Substitutions in a minibinder against a DUF86 domain-containing protein

The target is a DUF86 domain-containing protein from Candidatus Viridilinea mediisalina, with the sequence: MRDLAAYEHASQAEIEAHHYAVERMIELMIGVASDLLFHLLSERDLHPTSYREAFKLAGEVGMLPPDLSTSLQQAAGMRNIIVHLYEELDYAIIHQSIALLLQDMAQFVALAEGWVPHDSR

The starting design, a minibinder of 73 residues, is: MLALLRALRELLEVTVRYLRALIRLVRAREEEEDEGSEELRREAARVERFRRKVARHAREYREIEREVRRLMQ

Folding the sequences together gives this model.
Amino acid sequence: MRDLAAYEHASQAEIEAHHYAVERMIELMIGVASDLLFHLLSERDLHPTSYREAFKLAGEVGMLPPDLSTSLQQAAGMRNIIVHLYEELDYAIIHQSIALLLQDMAQFVALAEGWVPHDSR
Amino acid sequence: MLALLRALRELLEVTVRYLRALIRLVRAREEEEDEGSEELRREAARVERFRRKVARHAREYREIEREVRRLMQ
């Protein structure tokens, strides 16, 4: 007979790997957006020292709408909490929070198309 | 510098898509009791395709960043 515990363990490990990948990708997404702003703000002689400050300064100089700047500052400030969210919280709340962040990032990406031209077509 | 900014924008775009696919897969697993379902397999394949895209774009960004940093010295 096959060992059913081995199948359960493999399934649990796959679930944990996906939650970890979500956490890592949230961190990467915020970091990449902030890095893009670091370079663009540097052209204006502004040098933020944190992800949160990059989003704040971008709002102050008019690159981001104020509500988007505030939301992304909060996301950057809560990054470490997201790393451990899945063990303690309701999955519906977690997924709703991530969906809101993805909406904010879609808006940021749309703005970035105006800052960084693609293939000069 | 323009190549660096384009690489960052592209990396951001694929990262958003990968995360969206990951969340969809996680939700599908929470709702499905049959782990062999075609929907779960389809979602997992999509996640893997985006994971590879993110890895490729991350490598491209790092190489461009290194070259720009060397030229700016």
């Amino acid at each position: 007979m096959r060992d059913l515990a081995a199948y359960e363990h493999a399934s649990q490990a796959e679930i944990e790997a996906h939650h970890y990948a979500v956490e890592r990708m949230i961190e990467l997404m915020i970091g990449v957006a902030s890095d893009l702003l670091f370079h663009l703000l540097s052209e204006r002689d502004l040098h933020p020292t944190s992800y949160r400050e990059a989003f704040k300064l971008a709002g102050e100089v008019g690159m981001l709408p104020p509500d988007l700047s505030t939301s992304l500052q909060q996301a950057a400030g809560m990054r470490n909490i997201i790393v451990h969210l899945y063990e303690e919280l309701d999955y519906a709340i977690i997924h709703q929070s991530i969906a809101l962040l993805l909406q904010d990032m879609a808006q940021f990406v749309a703005l970035a198309e105006g800052w960084v031209p693609h293939d000069s077509r | 510098m323009l190549a660096l900014l384009r690489a960052l924008r592209e990396l951001l775009e694929v990262t958003v898509r990968y995360l969206r696919a990951l969340i969809r897969l996680v939700r599908a697993r929470e709702e499905e009791e049959d782990e062999g379902s075609e929907e779960l397999r389809r979602e997992a394949a999509r996640v893997e395709r985006f994971r590879r895209k993110v890895a490729r774009h991350a490598r491209e960004y790092r190489e461009i960043e290194r070259e720009v940093r060397r030229l700016m010295q």

The site is a mostly helical, largely nonpolar strip of the target. It runs from Val116, in a loop, past Val32, Met29, Met105 and Val109 to Leu102, Ile98, His95 and His18. The binder lays its first helix along this strip, and its second helix reaches target Met25 through Val54. Nothing here is measured in the laboratory, as all structures and effects on binding are computed. Each step makes substitutions in the current lead, initially the starting design, and is compared with that lead.

Step 1. The L4I+L12K variant is predicted to bind far more weakly than the current lead. Binder Leu4 only grazes target His39, whereas Leu12 rests against target Met29, Met105 and Val109. The variant has no reliable pose from which to read new contacts. Burying a lysine charge in that nonpolar patch is a plausible cause, although the two substitutions are not separated here.

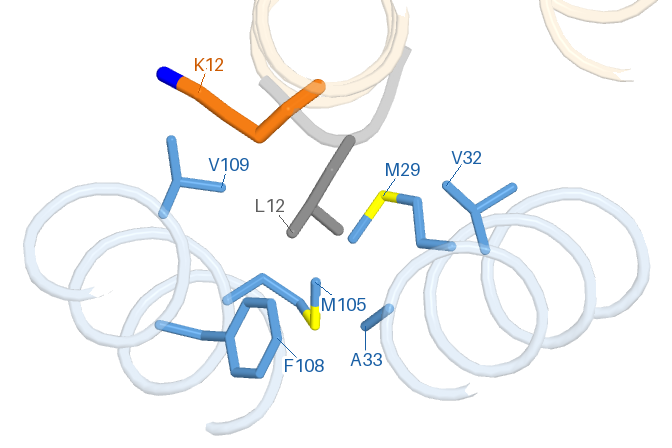
L12K beside target Met29, Met105 and Val109, with the old side chain in gray, the new one in orange and target residues in blue. Dashes in these pictures mark polar contacts in a single prediction; the text goes by what most predictions agree on, which may be fewer bonds.

Step 2. Following R27T, predicted binding is essentially unaltered. Neither arginine nor threonine at this first-helix position keeps a steady hold on the target, which may explain the tolerance. Nearby, binder Thr15 gains target Met25, Leu19 trades target Leu102 for His95, and Arg29 loses its hydrogen bond to target Ser11. The substitution is not kept.

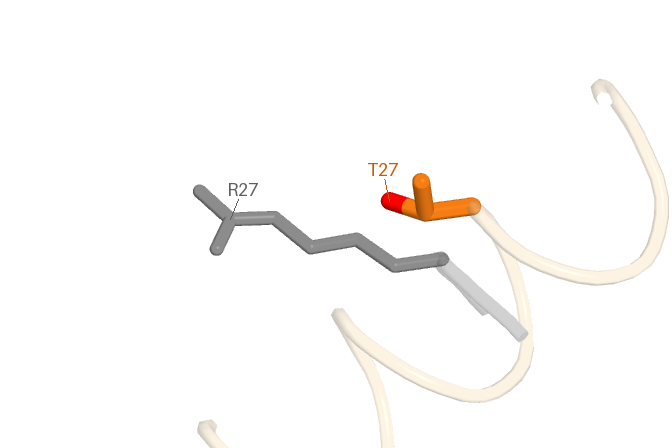
R27T, with no target residue close enough to be drawn.

Step 3. For the E30R variant, modelled binding persists about unchanged. Binder Glu30 brushes target Tyr91, and the arginine brushes target Asp90 instead, without forming a salt bridge. Binder Arg29 exchanges its bond to target Ser11 for contact with Gln12. Charge seems to matter little at this edge of the site, and the lead stays.

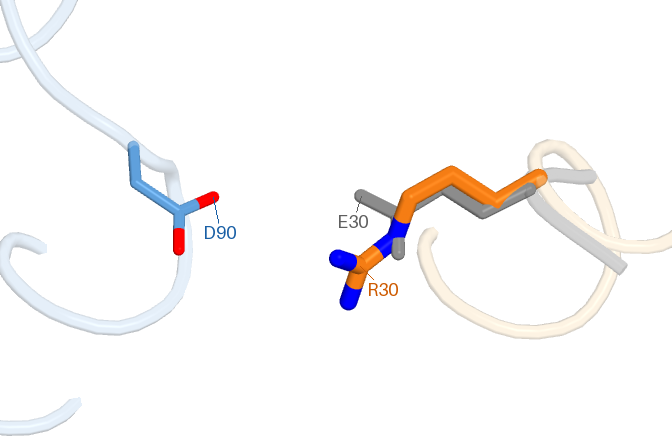
E30R near target Asp90.

Step 4. Under L5M+L22Q, the interface is predicted to become weaker. Binder Leu5 touches target Val116, and methionine also reaches Leu36, His39 and Leu40. Glutamine at binder position 22 keeps the leucine's contact with target His18, hydrogen-bonds to it and touches Val22. Binder Arg6 and Arg9 gain hydrogen bonds to target His118, while Arg29 loses its bond to Ser11. These mostly added contacts do not explain the decline, and the pair is dropped.

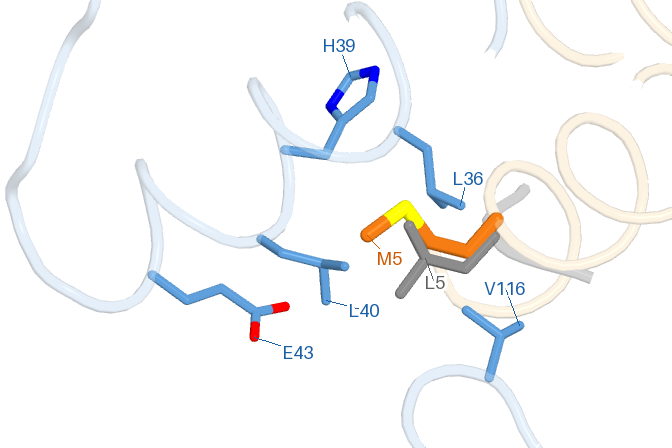
L5M among target Leu36, His39, Leu40 and Val116.

Step 5. The V16A+L22F variant is expected to bind much more weakly than the current lead. Binder Val16 sits against target Leu102, which the shorter alanine scarcely reaches. Phenylalanine at binder position 22 spreads from target His18 to Ile15, His19 and His95. Either lost packing or poorly accommodated bulk could be responsible.

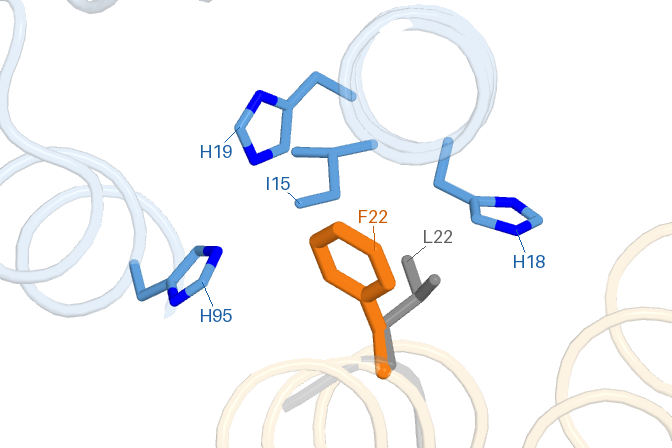
L22F with target Ile15, His18, His19 and His95.

Step 6. Following L12N, predicted binding is sharply reduced. Binder Leu12 covers target Met29, Met105 and Val109, and with asparagine no dependable pose emerges. This single substitution shows the position to be sensitive in its own right. Together with the lysine of step 1, it suggests that the patch needs a nonpolar partner, since these side chains offer little to compensate a polar group for shedding water.

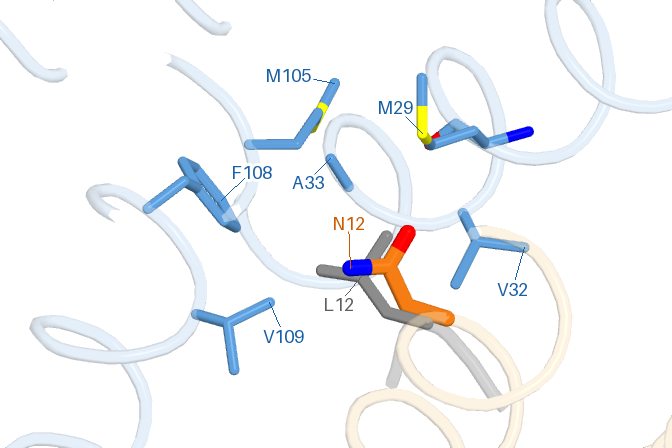
L12N beside target Met29, Met105, Phe108 and Val109.

Step 7. For the V16A variant, computed binding deteriorates severely. Binder Val16 contacts target Leu102, while the alanine variant cannot be placed on the target with confidence. Alanine favors helices, so the likelier cause is the gap left by removing two methyl groups. V16A could therefore account for step 5 by itself, leaving the effect of L22F unknown.

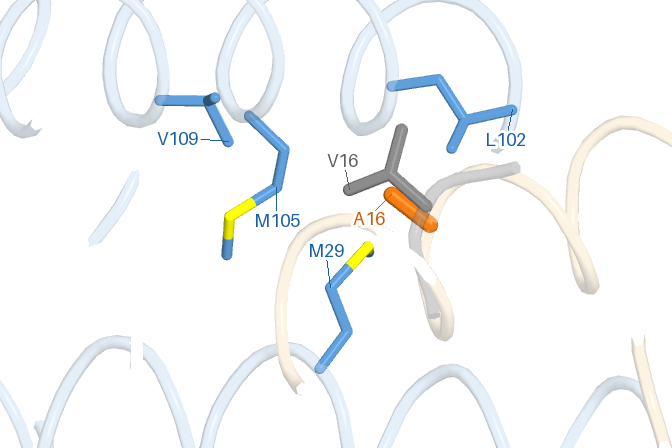
V16A with target Met29, Leu102, Met105 and Val109.

Step 8. Under R20K+L22D, the modelled interface becomes far weaker. Binder Arg20 has no lasting target contact, Leu22 lies against target His18, and the variant yields no trustworthy pose. Lysine preserves the charge at position 20, so suspicion falls on the short, charged aspartate replacing an interface leucine, though neither is tested alone.

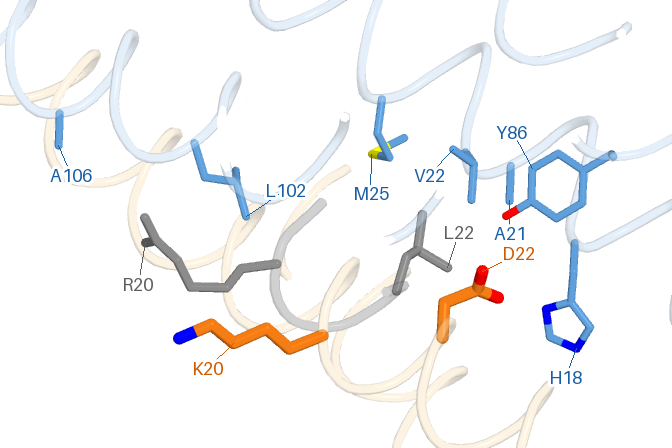
L22D and R20K, with target residues including His18, Ala21, Val22 and Leu102.

Step 9. The R9I variant is predicted to bind more tightly than the current lead. Binder Arg9, in the first helix, makes only glancing contact with target Glu113, whereas isoleucine nestles against Leu36, Ala112 and Val116. Binder Val26 also gains target His18, and Arg29 loses its bond to Ser11. The benefit probably comes from engaging a surface that the arginine leaves unused. This variant becomes the current lead.

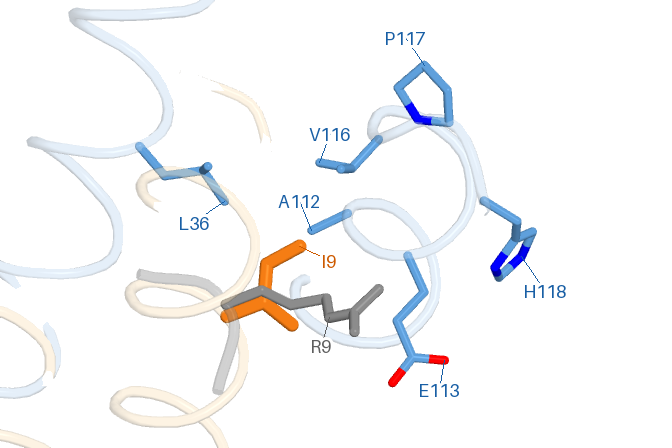
R9I among target Leu36, Ala112, Glu113 and Val116.

Step 10. Following E13I+V16I, predicted binding is enhanced. Binder Glu13 lies close to the like charge of target Glu113, and isoleucine removes that pairing while contacting Val109. Binder Val16 touches target Met29 in this lead, and the slightly larger isoleucine adds Met105. Relief of repulsion and fuller packing may both contribute, in unknown shares. Both substitutions are carried forward.

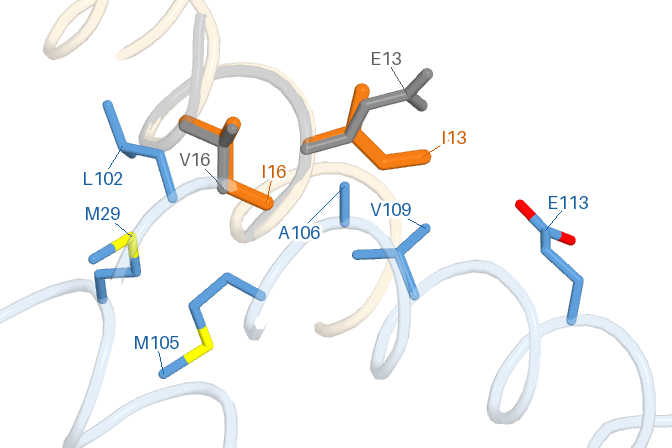
V16I and E13I with target Met29, Met105, Val109 and Glu113.

Step 11. For the L22M+Y61K variant, modelled binding improves. Binder Leu22 contacts target His18, Ala21 and Val22, and methionine retains His18 and Val22. In the second helix, Tyr61 has no steady target contact, while lysine just reaches target Asp35. Elsewhere, binder Met1, Val26 and Val54 gain contacts, Ile16 and Ile23 lose some, and Arg6 gives up a salt bridge to target Glu113. Methionine's flexibility or the positive charge near Asp35 might help, but the contacts do not settle the cause. The variant becomes the current lead.

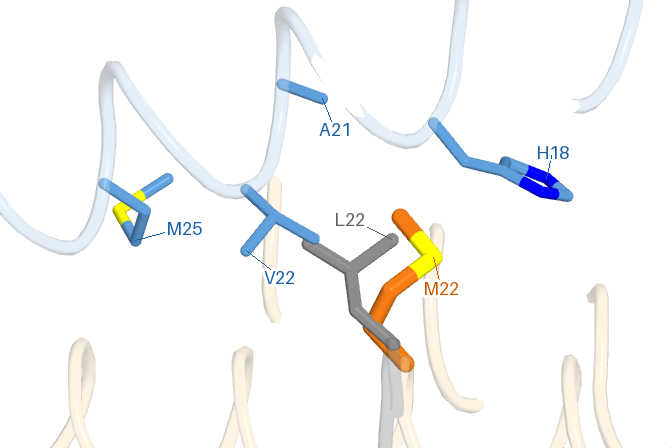
L22M with target His18, Ala21, Val22 and Met25.

Step 12. Under L5G+L11Q, the interface is expected to become much weaker. Binder Leu5 is seated on target Leu36, His39 and Val116, whereas glycine hardly reaches Leu36 and Val116, and binder Ile9 also loses Leu36. Glutamine keeps the contact of binder Leu11 with target Val32 but brings a polar group to it. Glycine both removes packing and tends to loosen a helix, making it the likelier, though unproven, cause. The pair is dropped.

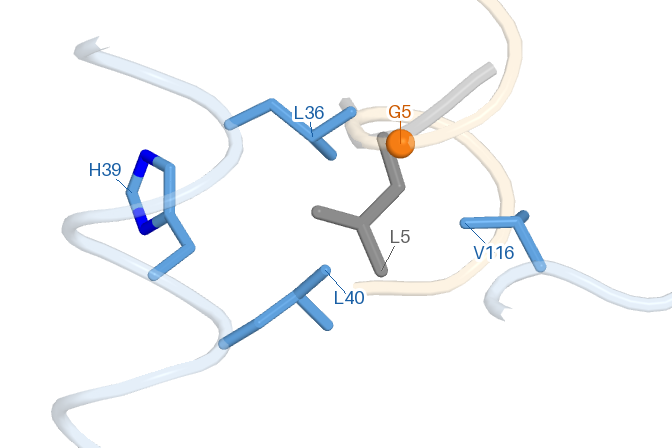
L5G beside target Leu36, His39, Leu40 and Val116.

Step 13. The M1F+L19F variant is predicted to bind far more weakly than the current lead. At the binder's N-terminus, phenylalanine keeps the methionine's contact with target His39 and adds Glu43. Binder Leu19 is surrounded by target Val22, Met25, Ile26, Met29 and Leu102, to which phenylalanine adds Ile98. Binder Lys61 gains a salt bridge to target Asp35, but Thr15, Met22 and Ile23 lose target Met25, His18 and His95, respectively. The ring at position 19 may be wedging its neighbors away, although an effect of M1F is not excluded.

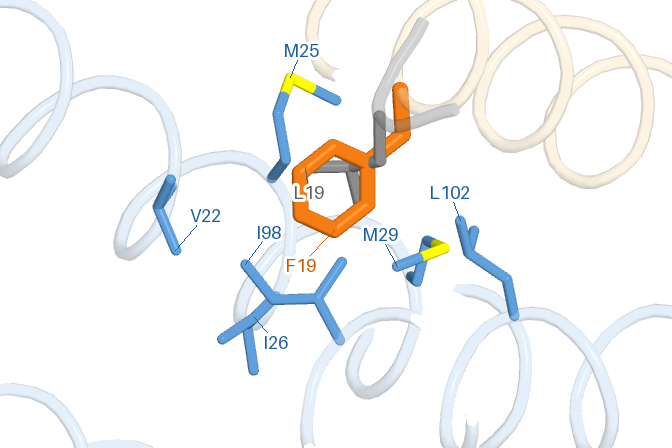
L19F among target Val22, Met25, Ile26, Met29, Ile98 and Leu102.

Step 14. Following L2E+T15I, computed binding is about the same. Binder Leu2 skims target Val116 and Pro117, and glutamate does likewise while also skimming His118. Binder Thr15 lies on target Met25 and Leu28, and isoleucine extends this to Met29. The extra nonpolar contact brings no evident net gain, and neither substitution is kept.

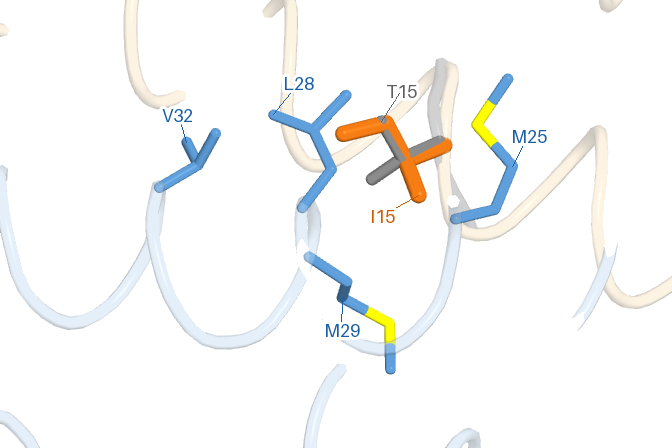
T15I with target Met25, Leu28, Met29 and Val32.

Step 15. For the L2E+E33P variant, predicted binding persists largely unchanged. Glutamate at binder position 2 settles against target Pro117, which the leucine only skims. Position 33 lies in a binder loop and has no sustained target contact as either glutamate or proline. Both positions appear peripheral, and the lead stays.

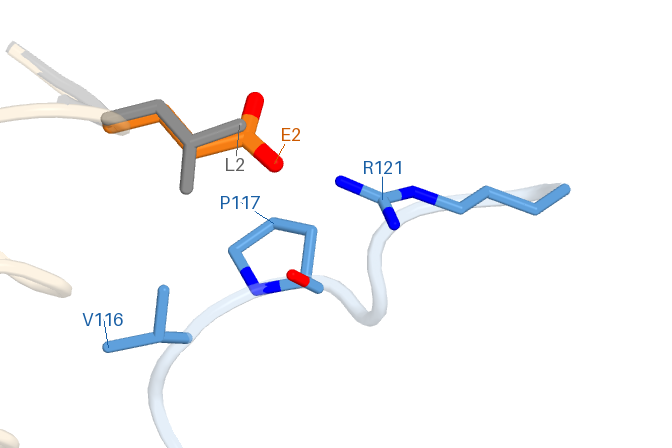
L2E near target Val116, Pro117 and Arg121.

Step 16. Under M1Q+I9K, the modelled interface becomes neither clearly stronger nor weaker. Glutamine loosens the contact of binder Met1 with target His39. Binder Ile9 touches target Leu36, Ala112, Glu113 and Val116, whereas lysine lies along Glu113, forms a salt bridge with it and hydrogen-bonds to the Val116 backbone. These polar bonds may offset the lost packing. Since arginine makes little contact here in step 9, fit seems to matter more than charge alone. The lead is retained.

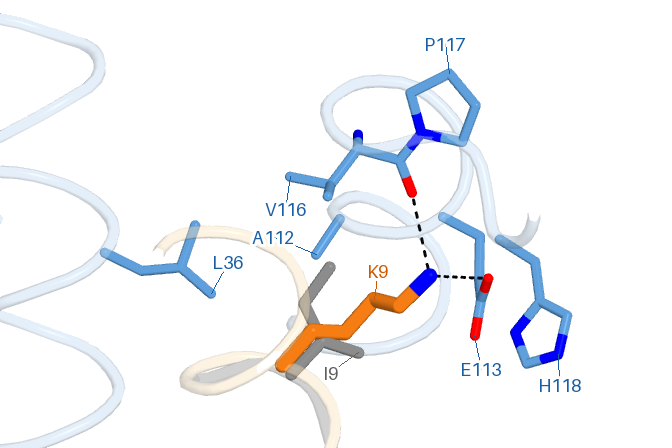
I9K with target Leu36, Ala112, Glu113 and Val116.

Step 17. The T15I variant and the current lead are predicted to bind about equally. Isoleucine again adds target Met29 to the Met25 and Leu28 contacts of binder Thr15. Either beta-branched side chain seems adequate, and step 14 is thus unlikely to conceal a gain cancelled by L2E. Threonine stays.

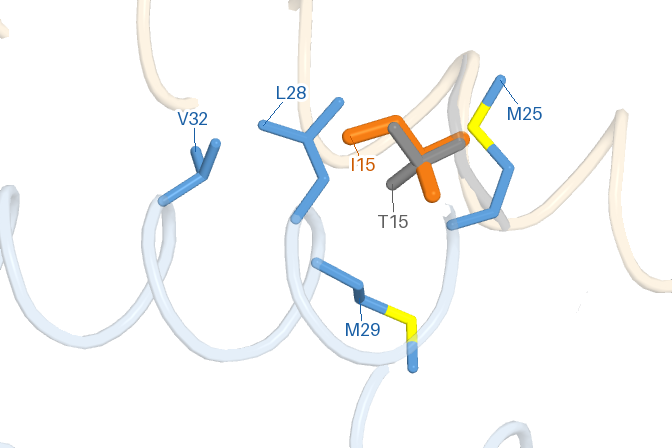
T15I alone, with target Met25, Leu28, Met29 and Val32.

Step 18. Following L5I+D34A, predicted binding is greatly reduced. Isoleucine at binder position 5 keeps target Leu36 but loses the leucine's contacts with His39 and Val116, while binder Leu25 gains target His18. Binder loop position 34 has no steady target contact before or after. Branching close to the backbone probably suits position 5 poorly, though an indirect effect of D34A remains possible. The pair is dropped.

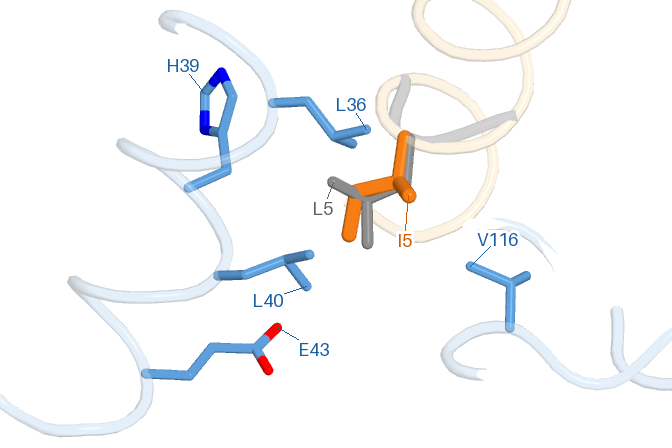
L5I beside target Leu36, His39, Leu40 and Val116.

The best design overall comes from step 11 and carries R9I+E13I+V16I+L22M+Y61K. It is predicted to bind far better than the starting design, with a confidently modelled interface. Its sequence is: MLALLRALIELLIVTIRYLRAMIRLVRAREEEEDEGSEELRREAARVERFRRKVARHAREKREIEREVRRLMQ

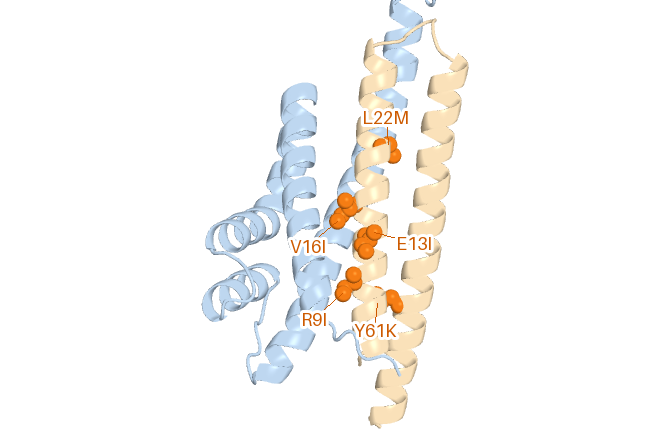
The final complex, with the target in pale blue, the binder in pale orange and side chains that differ from the start as orange spheres.

The predictions favor a binder that covers this target with a continuous aliphatic face on its first helix. At the center, they favor leucine at binder position 12, against target Met29, Ala33, Phe108 and Val109, and isoleucine or valine at 16, near target Met105. Polar residues at 12 and alanine at 16 are the clearest things to avoid. Binder position 9 does well with isoleucine against target Leu36, Ala112 and Val116, or apparently with a lysine that reaches Glu113.

The remaining preferences rest mostly on paired substitutions and are less certain. The predictions favor leucine at binder position 5, on target Leu36, His39 and Val116, over methionine, glycine or isoleucine. They favor leucine over phenylalanine in the enclosed position 19, and isoleucine over glutamate at 13, beside target Glu113. At 22, against target His18 and Val22, they favor methionine or leucine over glutamine or aspartate, and lysine at 61 may help near target Asp35. Binder positions 2, 15, 27, 30 and 33 tolerate the substitutions tried, and added contacts alone do not reliably bring tighter predicted binding.